# Minibinder variants against a PRC-barrel domain

The target surface covered by this 65-residue minibinder consists of an exposed strand, the loop that follows it, and a neighbouring patch of aromatic and aliphatic side chains. It belongs to a PRC-barrel domain-containing protein from Methanobacteriaceae. All structures and outcomes here are computed predictions, and none has been checked by experiment.

Target sequence: MEEKKLIKGEEKYWSEIKGYQVATNNARILGELEELIINDKTGKITDVVIKVDSGRNVTVKGAKKKGDYLLVPFGKVEKVGEFIIIAE

Starting binder sequence: DILRAEIRDERPNAQRVTLPRPGISRKVLERFAINVSAFLRLFGLEVVEARVEPGSVFLRRRPIQ

Predicted structure:
């Protein structure tokens, strides 16, 4: 049944955006969105931080790996549908 | 320099983005609010209010009736 005017059921919380699945434009699943990195001089988002699924070994050009996290330049985000799609 | 932005829900229709470094100028925070709003729009979210505070940006969506 439709949850009338319940924000959780009809709107996206940040907690639903944090954890959003991320894949490449070659259909390779990377992991989940964790957070954003900003430039403290311009206010621009520079990177999206992806928590990489265990066992994934995917290379994204221009990305930096830090432990279980991959920092992907924001300009590589192409679109959002069922997944956040980034260019490899 | 780069900073990790900490984003959390404060309410079902509001988020706060906190930057971990004091001294970020209001101008930079205002630009960040614009950039985060554009990012959220990719997810089909419309920010109806953005308020800049020291060290953070508060973003609110319009409540659903």
């Amino acid at each position: 049944m439709e949850e009338k005017k319940l924000i959780k059921g009809e709107e996206k919380y940040w907690s639903e955006i944090k954890g959003y699945q991320v894949a490449t434009n070659n259909a390779r699943i990377l992991g989940e969105l964790e957070e954003l990195i900003i430039n403290d001089k311009t206010g621009k988002i520079t990177d999206v931080v992806i928590k990489v699924d265990s066992g994934r070994n995917v290379t994204v050009k221009g990305a930096k790996k830090k432990g279980d996290y991959l920092l992907v330049p924001f300009g590589k985000v192409e679109k959002v549908g069922e997944f956040i799609i980034i260019a490899e | 320099d780069i900073l990790r932005a900490e984003i959390r829900d404060e309410r079902p229709n509001a988020q706060r983005v906190t930057l971990p470094r004091p001294g970020i100028s209001r101008k930079v925070l205002e630009r960040f609010a614009i950039n985060v709003s554009a990012f959220l729009r990719l997810f089909g979210l419309e920010v109806v209010e953005a308020r800049v505070e020291p060290g953070s940006v508060f973003l609110r969506r319009r409540p659903i009736q």

Each mutant carries one binder edit and is compared with the reference, the best design so far. The starting binder is the first reference.

## 1. R to L at position 8

Binder R8 lies in the second strand and has no assignable contacts, because the starting design has no reliable placement on the target. With leucine, the mutant scores about level with the reference. Its placement is also uncertain, and the edit is not kept.

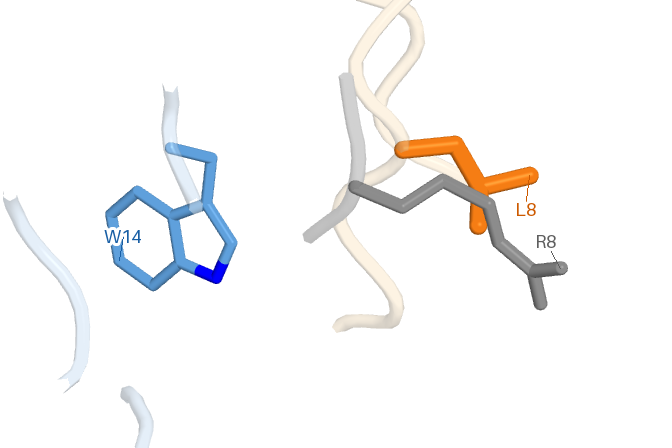
R to L at position 8, with the old side chain in gray, the new one in orange and target W14 in blue. Only one of the repeated predictions is pictured each time, with dashes for its possible hydrogen bonds; a bond that most other predictions lack is treated as absent in the text.

## 2. Q to T at position 65

Q65 ends the binder chain, and its contacts are likewise unknown. Predicted binding is essentially unchanged by threonine. The binder still lacks a dependable docking position, so the starting design remains the reference.

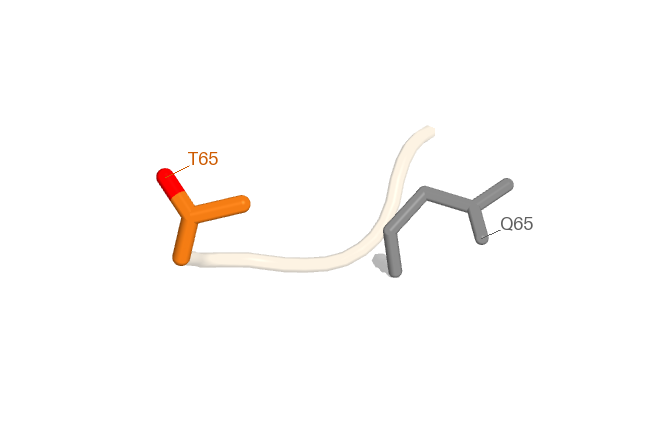
Q to T at position 65, with the old binder laid onto the new pose and no target residue near enough to draw.

## 3. Q to L at position 15

Q15 sits in the binder's third strand, again without defined partners. The leucine mutant is superior by the score and becomes the reference. The binder can now be placed, yet L15 makes no consistent contact with the target, so direct contacts do not explain the gain.

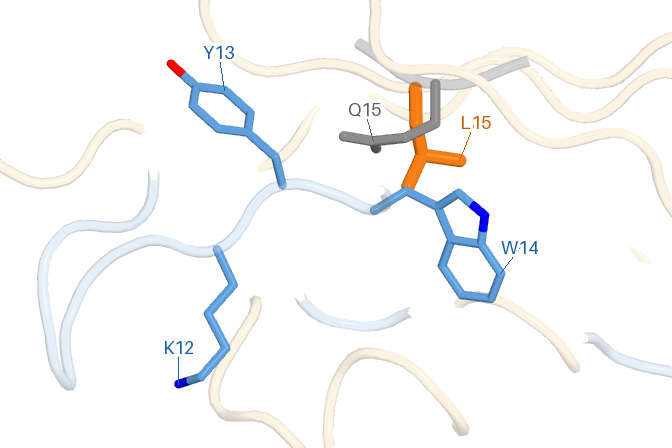
Q to L at position 15, shown with target K12, Y13 and W14.

## 4. I to N at position 2

In the binder's first strand, I2 rests against target I37. The modelled interface improves greatly with asparagine, and the edit is carried forward. N2 retains the I37 contact and adds a hydrogen bond to target N39. Elsewhere, binder L15 settles against target W14, while binder L3 loses its packing with target I38. The amide probably helps align the strand through a bond that an isoleucine side chain cannot make.

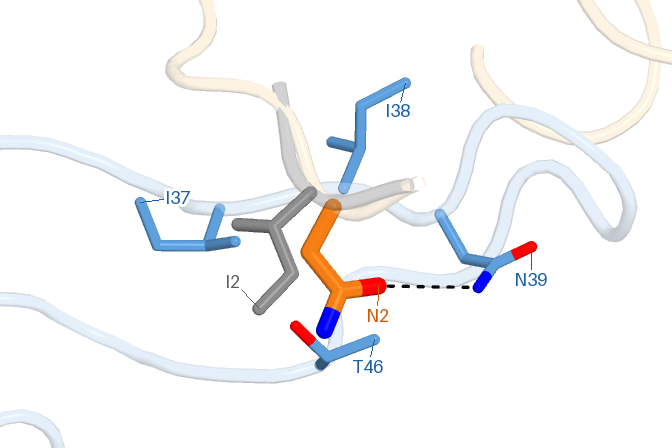
I to N at position 2, beside target I37, I38, N39 and T46.

## 5. L to R at position 15

Binder L15 now lies against the indole ring of target W14. With arginine, the mutant scores far below the reference, and leucine stays. The complex no longer has a reliable arrangement. Since leucine also outranks glutamine, a nonpolar side chain appears to suit this spot.

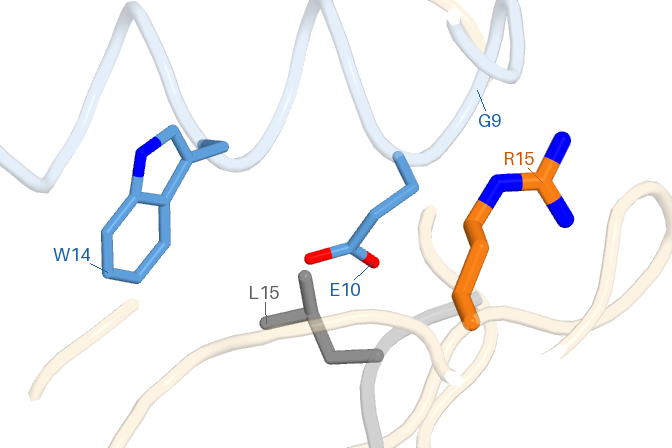
L to R at position 15, with target G9, E10 and W14.

## 6. D to W at position 9

D9, in the binder's second strand, contacts target Y13 and W14 and hydrogen bonds to the backbone of W14 and S15. Tryptophan sharply reduces predicted binding and is dropped. W9 touches only target S15, and the hydrogen bonds are gone. Among other shifts, binder F39 moves from target I17 to L33 and binder L40 reaches target W14. The new packing apparently cannot replace a carboxylate's hold on the backbone.

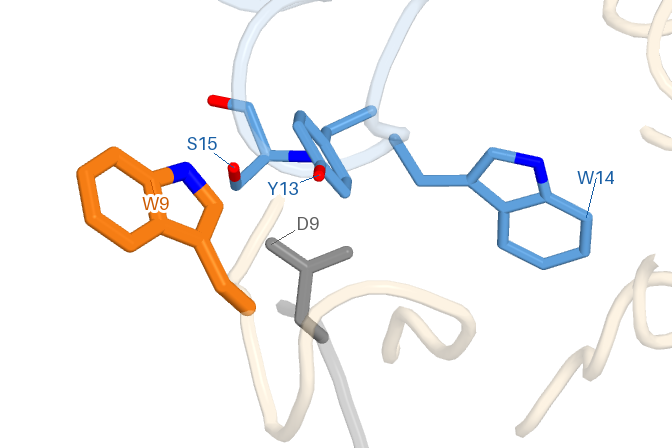
D to W at position 9, near target Y13, W14 and S15.

## 7. V to H at position 28

V28 on the binder's helix nestles against target loop residues D40 and K41. The histidine mutant is far inferior by the score, so valine is retained. H28 hydrogen bonds to the backbone of both residues and still touches K41, but binder N35 loses contact with target I45. The larger ring may shift the helix at a cost that the new bonds do not repay.

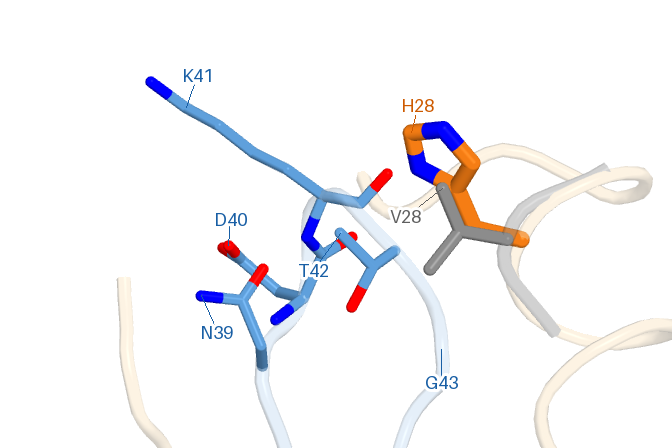
V to H at position 28, with the target stretch from N39 to G43.

## 8. I to T at position 7

Binder I7, in the second strand, touches target W14 and L36, and its backbone hydrogen bonds to W14. Threonine scores above it, making this mutant the reference. T7 gives up L36 but keeps both W14 interactions and bonds to target E35 through its backbone and side chain. The salt bridge of binder R4 moves from target E35 to E34. Threonine likely fits because it keeps a strand-friendly branched shape while offering a hydroxyl to an acidic neighbour.

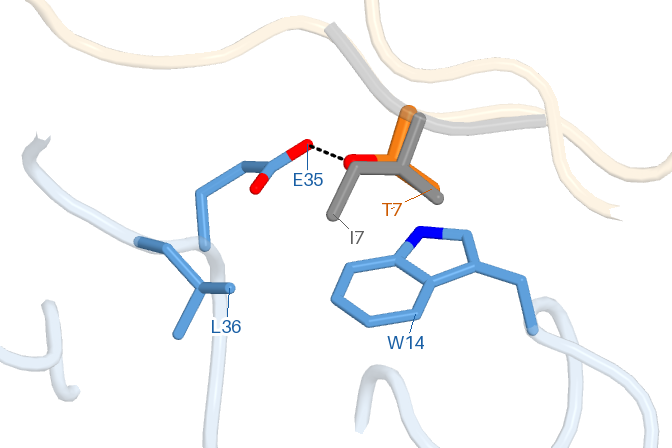
I to T at position 7, among target W14, E35 and L36.

## 9. V to G at position 28

Binder V28 still leans on target D40 and K41. With glycine, the modelled interface deteriorates severely, and the edit is discarded. No trustworthy placement remains. Glycine removes the contacting side chain and may also loosen the helix.

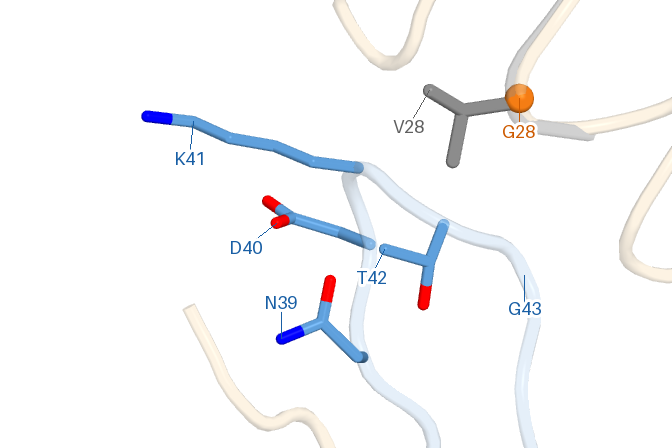
V to G at position 28, alongside target residues N39 to G43.

## 10. R to Q at position 31

R31 on the binder's helix only grazes target T42 and G43. Predicted binding is reduced with glutamine, so arginine stays. Q31 brushes the same pair, leaving no local explanation. Further away, binder T7 loses its backbone bond to target W14 and binder P63 leaves target G9 and E10, although new contacts form with target Y13 and I17.

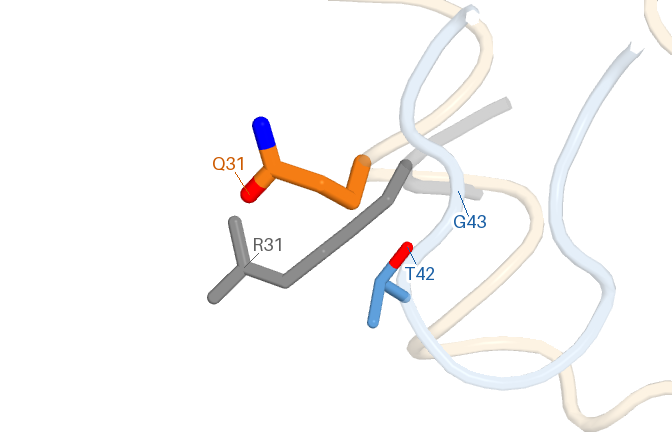
R to Q at position 31, next to target T42 and G43.

## 11. L to E at position 19

From a binder loop, L19 presses against target I38. The glutamate mutant scores far below the reference and is set aside. Its docking is unresolved, plausibly because a charge is costly to bury against isoleucine.

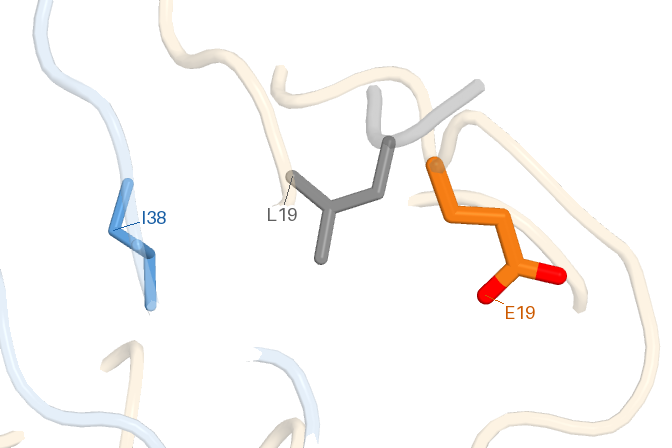
L to E at position 19, shown with target I38.

## 12. L to I at position 3

Binder L3, in the first strand, pairs backbone to backbone with target I38 and touches target D40. Isoleucine is inferior by the score and is not adopted. I3 keeps both interactions, while the distant binder D9 loses a hydrogen bond to target S15. The local contacts do not account for the decline.

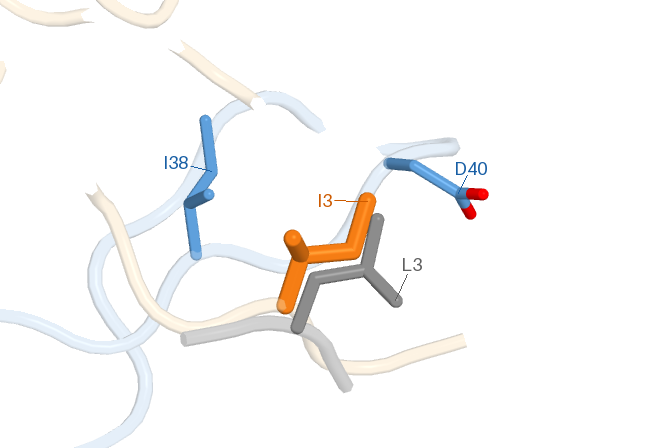
L to I at position 3, beside target I38 and D40.

## 13. D to F at position 9

In this reference, binder D9 contacts target Y13 and W14 and bonds to the S15 side chain as well as the W14 and S15 backbone. The modelled interface deteriorates greatly with phenylalanine, so aspartate remains. F9 touches all three residues without hydrogen bonding, and binder T7 loses its backbone bonds to target W14 and E35. As with tryptophan, a bulky ring seems a poor substitute for a small hydrogen bond acceptor.

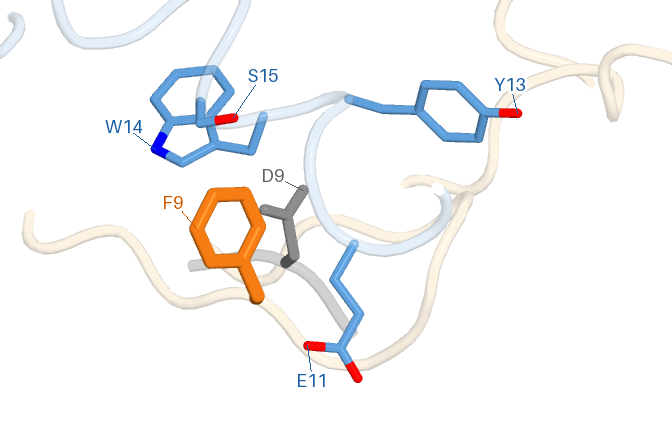
D to F at position 9, with target E11, Y13, W14 and S15.

## 14. A to K at position 5

Binder A5, just past the first strand, shares a backbone hydrogen bond with target L36. Predicted binding is much reduced by lysine, and alanine is kept. The mutant cannot be placed with confidence. A long, charged side chain may not fit where the two backbones approach so closely.

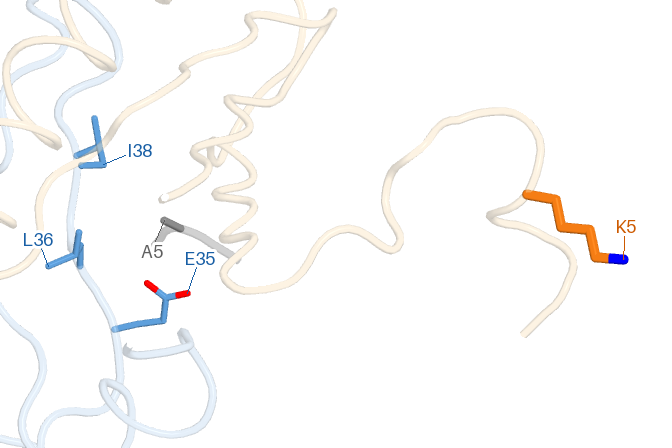
A to K at position 5, with the mutant laid onto the reference pose near target E35, L36 and I38.

## 15. T to Y at position 7

Binder T7 hydrogen bonds to target W14 and E35 and sits against W14. The tyrosine mutant is far inferior by the score, leaving threonine in place. Y7 touches target W14 and L36 but makes none of those bonds, and the backbone pairing of binder A5 with target L36 breaks. The ring, larger than either threonine or isoleucine, probably pushes the chains apart.

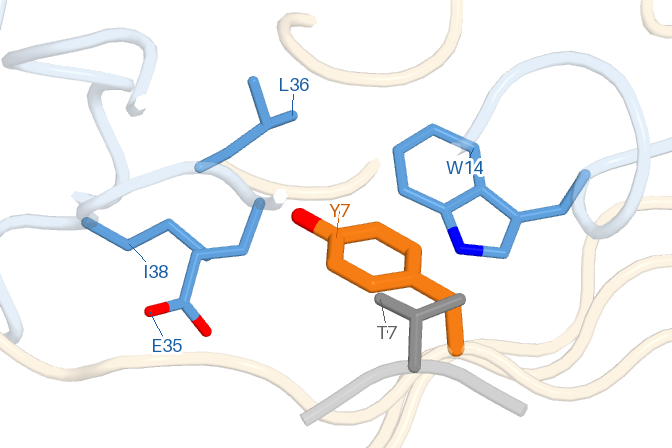
T to Y at position 7, among target W14, E35, L36 and I38.

## 16. R to A at position 4

R4, in the binder's first strand, forms a salt bridge with target E34 and lies across target E35 and I37. Alanine scores far below arginine and is not carried forward. A4 makes only glancing contact with target L36 and I37, though binder A5 now meets E35. Losing both the charge pair and the long side chain's packing is the likely cause.

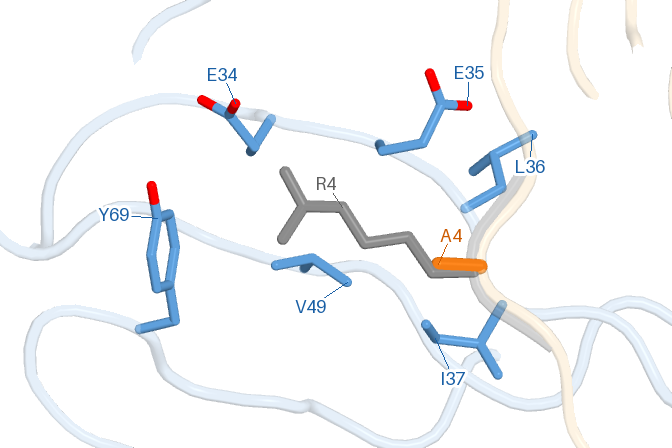
R to A at position 4, with target E34 to I37, V49 and Y69.

## 17. V to Q at position 28

Binder V28 fits against target D40 and K41. Predicted binding is strongly reduced with glutamine, and the reference stands. Q28 bonds to the D40 backbone but lacks valine's packing, and binder T7 and D9 each lose a hydrogen bond. Taken with histidine and glycine, this suggests that the site prefers a compact nonpolar side chain.

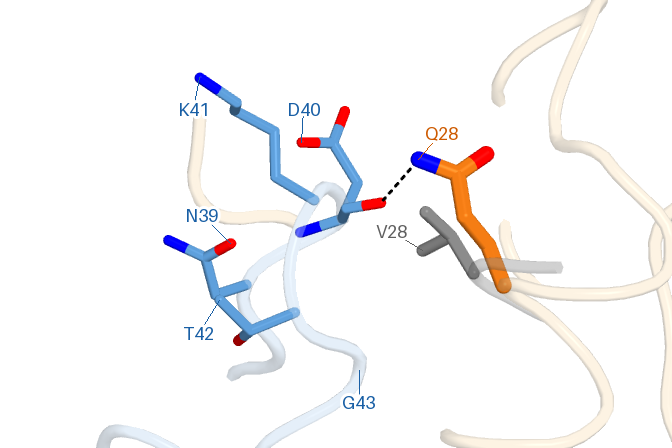
V to Q at position 28, near target residues N39 to G43.

## 18. F to W at position 43

F43 on the binder's helix occupies a pocket lined by target K12, I17, Y20, V80 and I84. With tryptophan the modelled interface deteriorates sharply, so phenylalanine is retained. W43 trades target Y20 for L33, and binder D9 loses its bond to the target S15 side chain. The larger ring probably sits differently in the pocket and disturbs the surrounding fit.

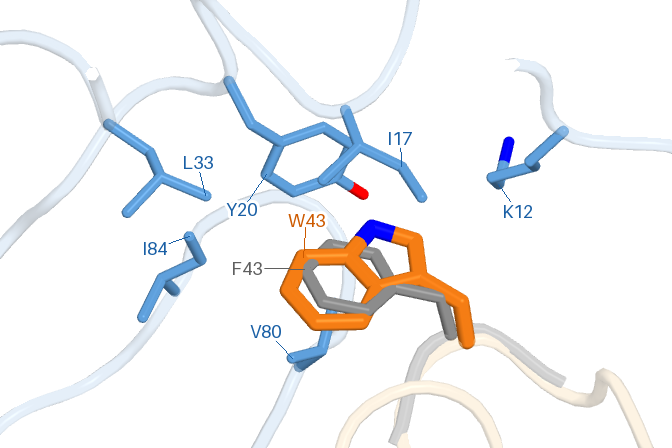
F to W at position 43, surrounded by target K12, I17, Y20, L33, V80 and I84.

## The best design

Mutant 8 is the best overall. It combines Q to L at position 15, I to N at position 2 and I to T at position 7, scores far above the starting binder, and has a confidently predicted interface.

Final binder sequence: DNLRAETRDERPNALRVTLPRPGISRKVLERFAINVSAFLRLFGLEVVEARVEPGSVFLRRRPIQ

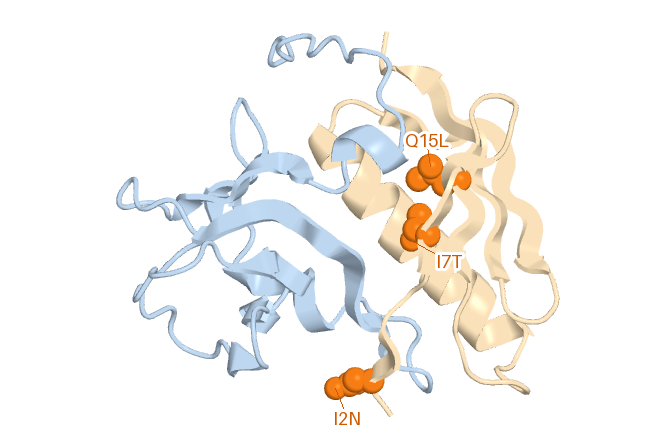
The final complex, with the target in pale blue, the binder in pale orange and the side chains that differ from the start as orange spheres.

## What this target wants from a binder

The predictions favor a binder that pairs its backbone with target L36 and I38, through a small alanine at position 5 and leucine at position 3. Polar binder side chains support that pairing: N2 bonds to target N39, R4 to target E34, and T7 to target E35. Around target W14, the preference is for a small acceptor, aspartate, at binder position 9 and a nonpolar leucine at position 15.

Elsewhere the models favor closely fitting hydrophobic residues, with binder L19 against target I38, binder V28 against target D40 and K41, and binder F43 in the pocket by target I17 and Y20. Binder F32 and F39 add packing, though no mutant tests them.

The predictions argue against charges at binder positions 5, 15 and 19, aromatic rings at 7 and 9, a larger ring at 43, glycine or larger polar residues at 28, and giving up the arginines at 4 and 31. They favor an added hydrogen bond where the side chain stays compact and the surrounding fit is largely preserved.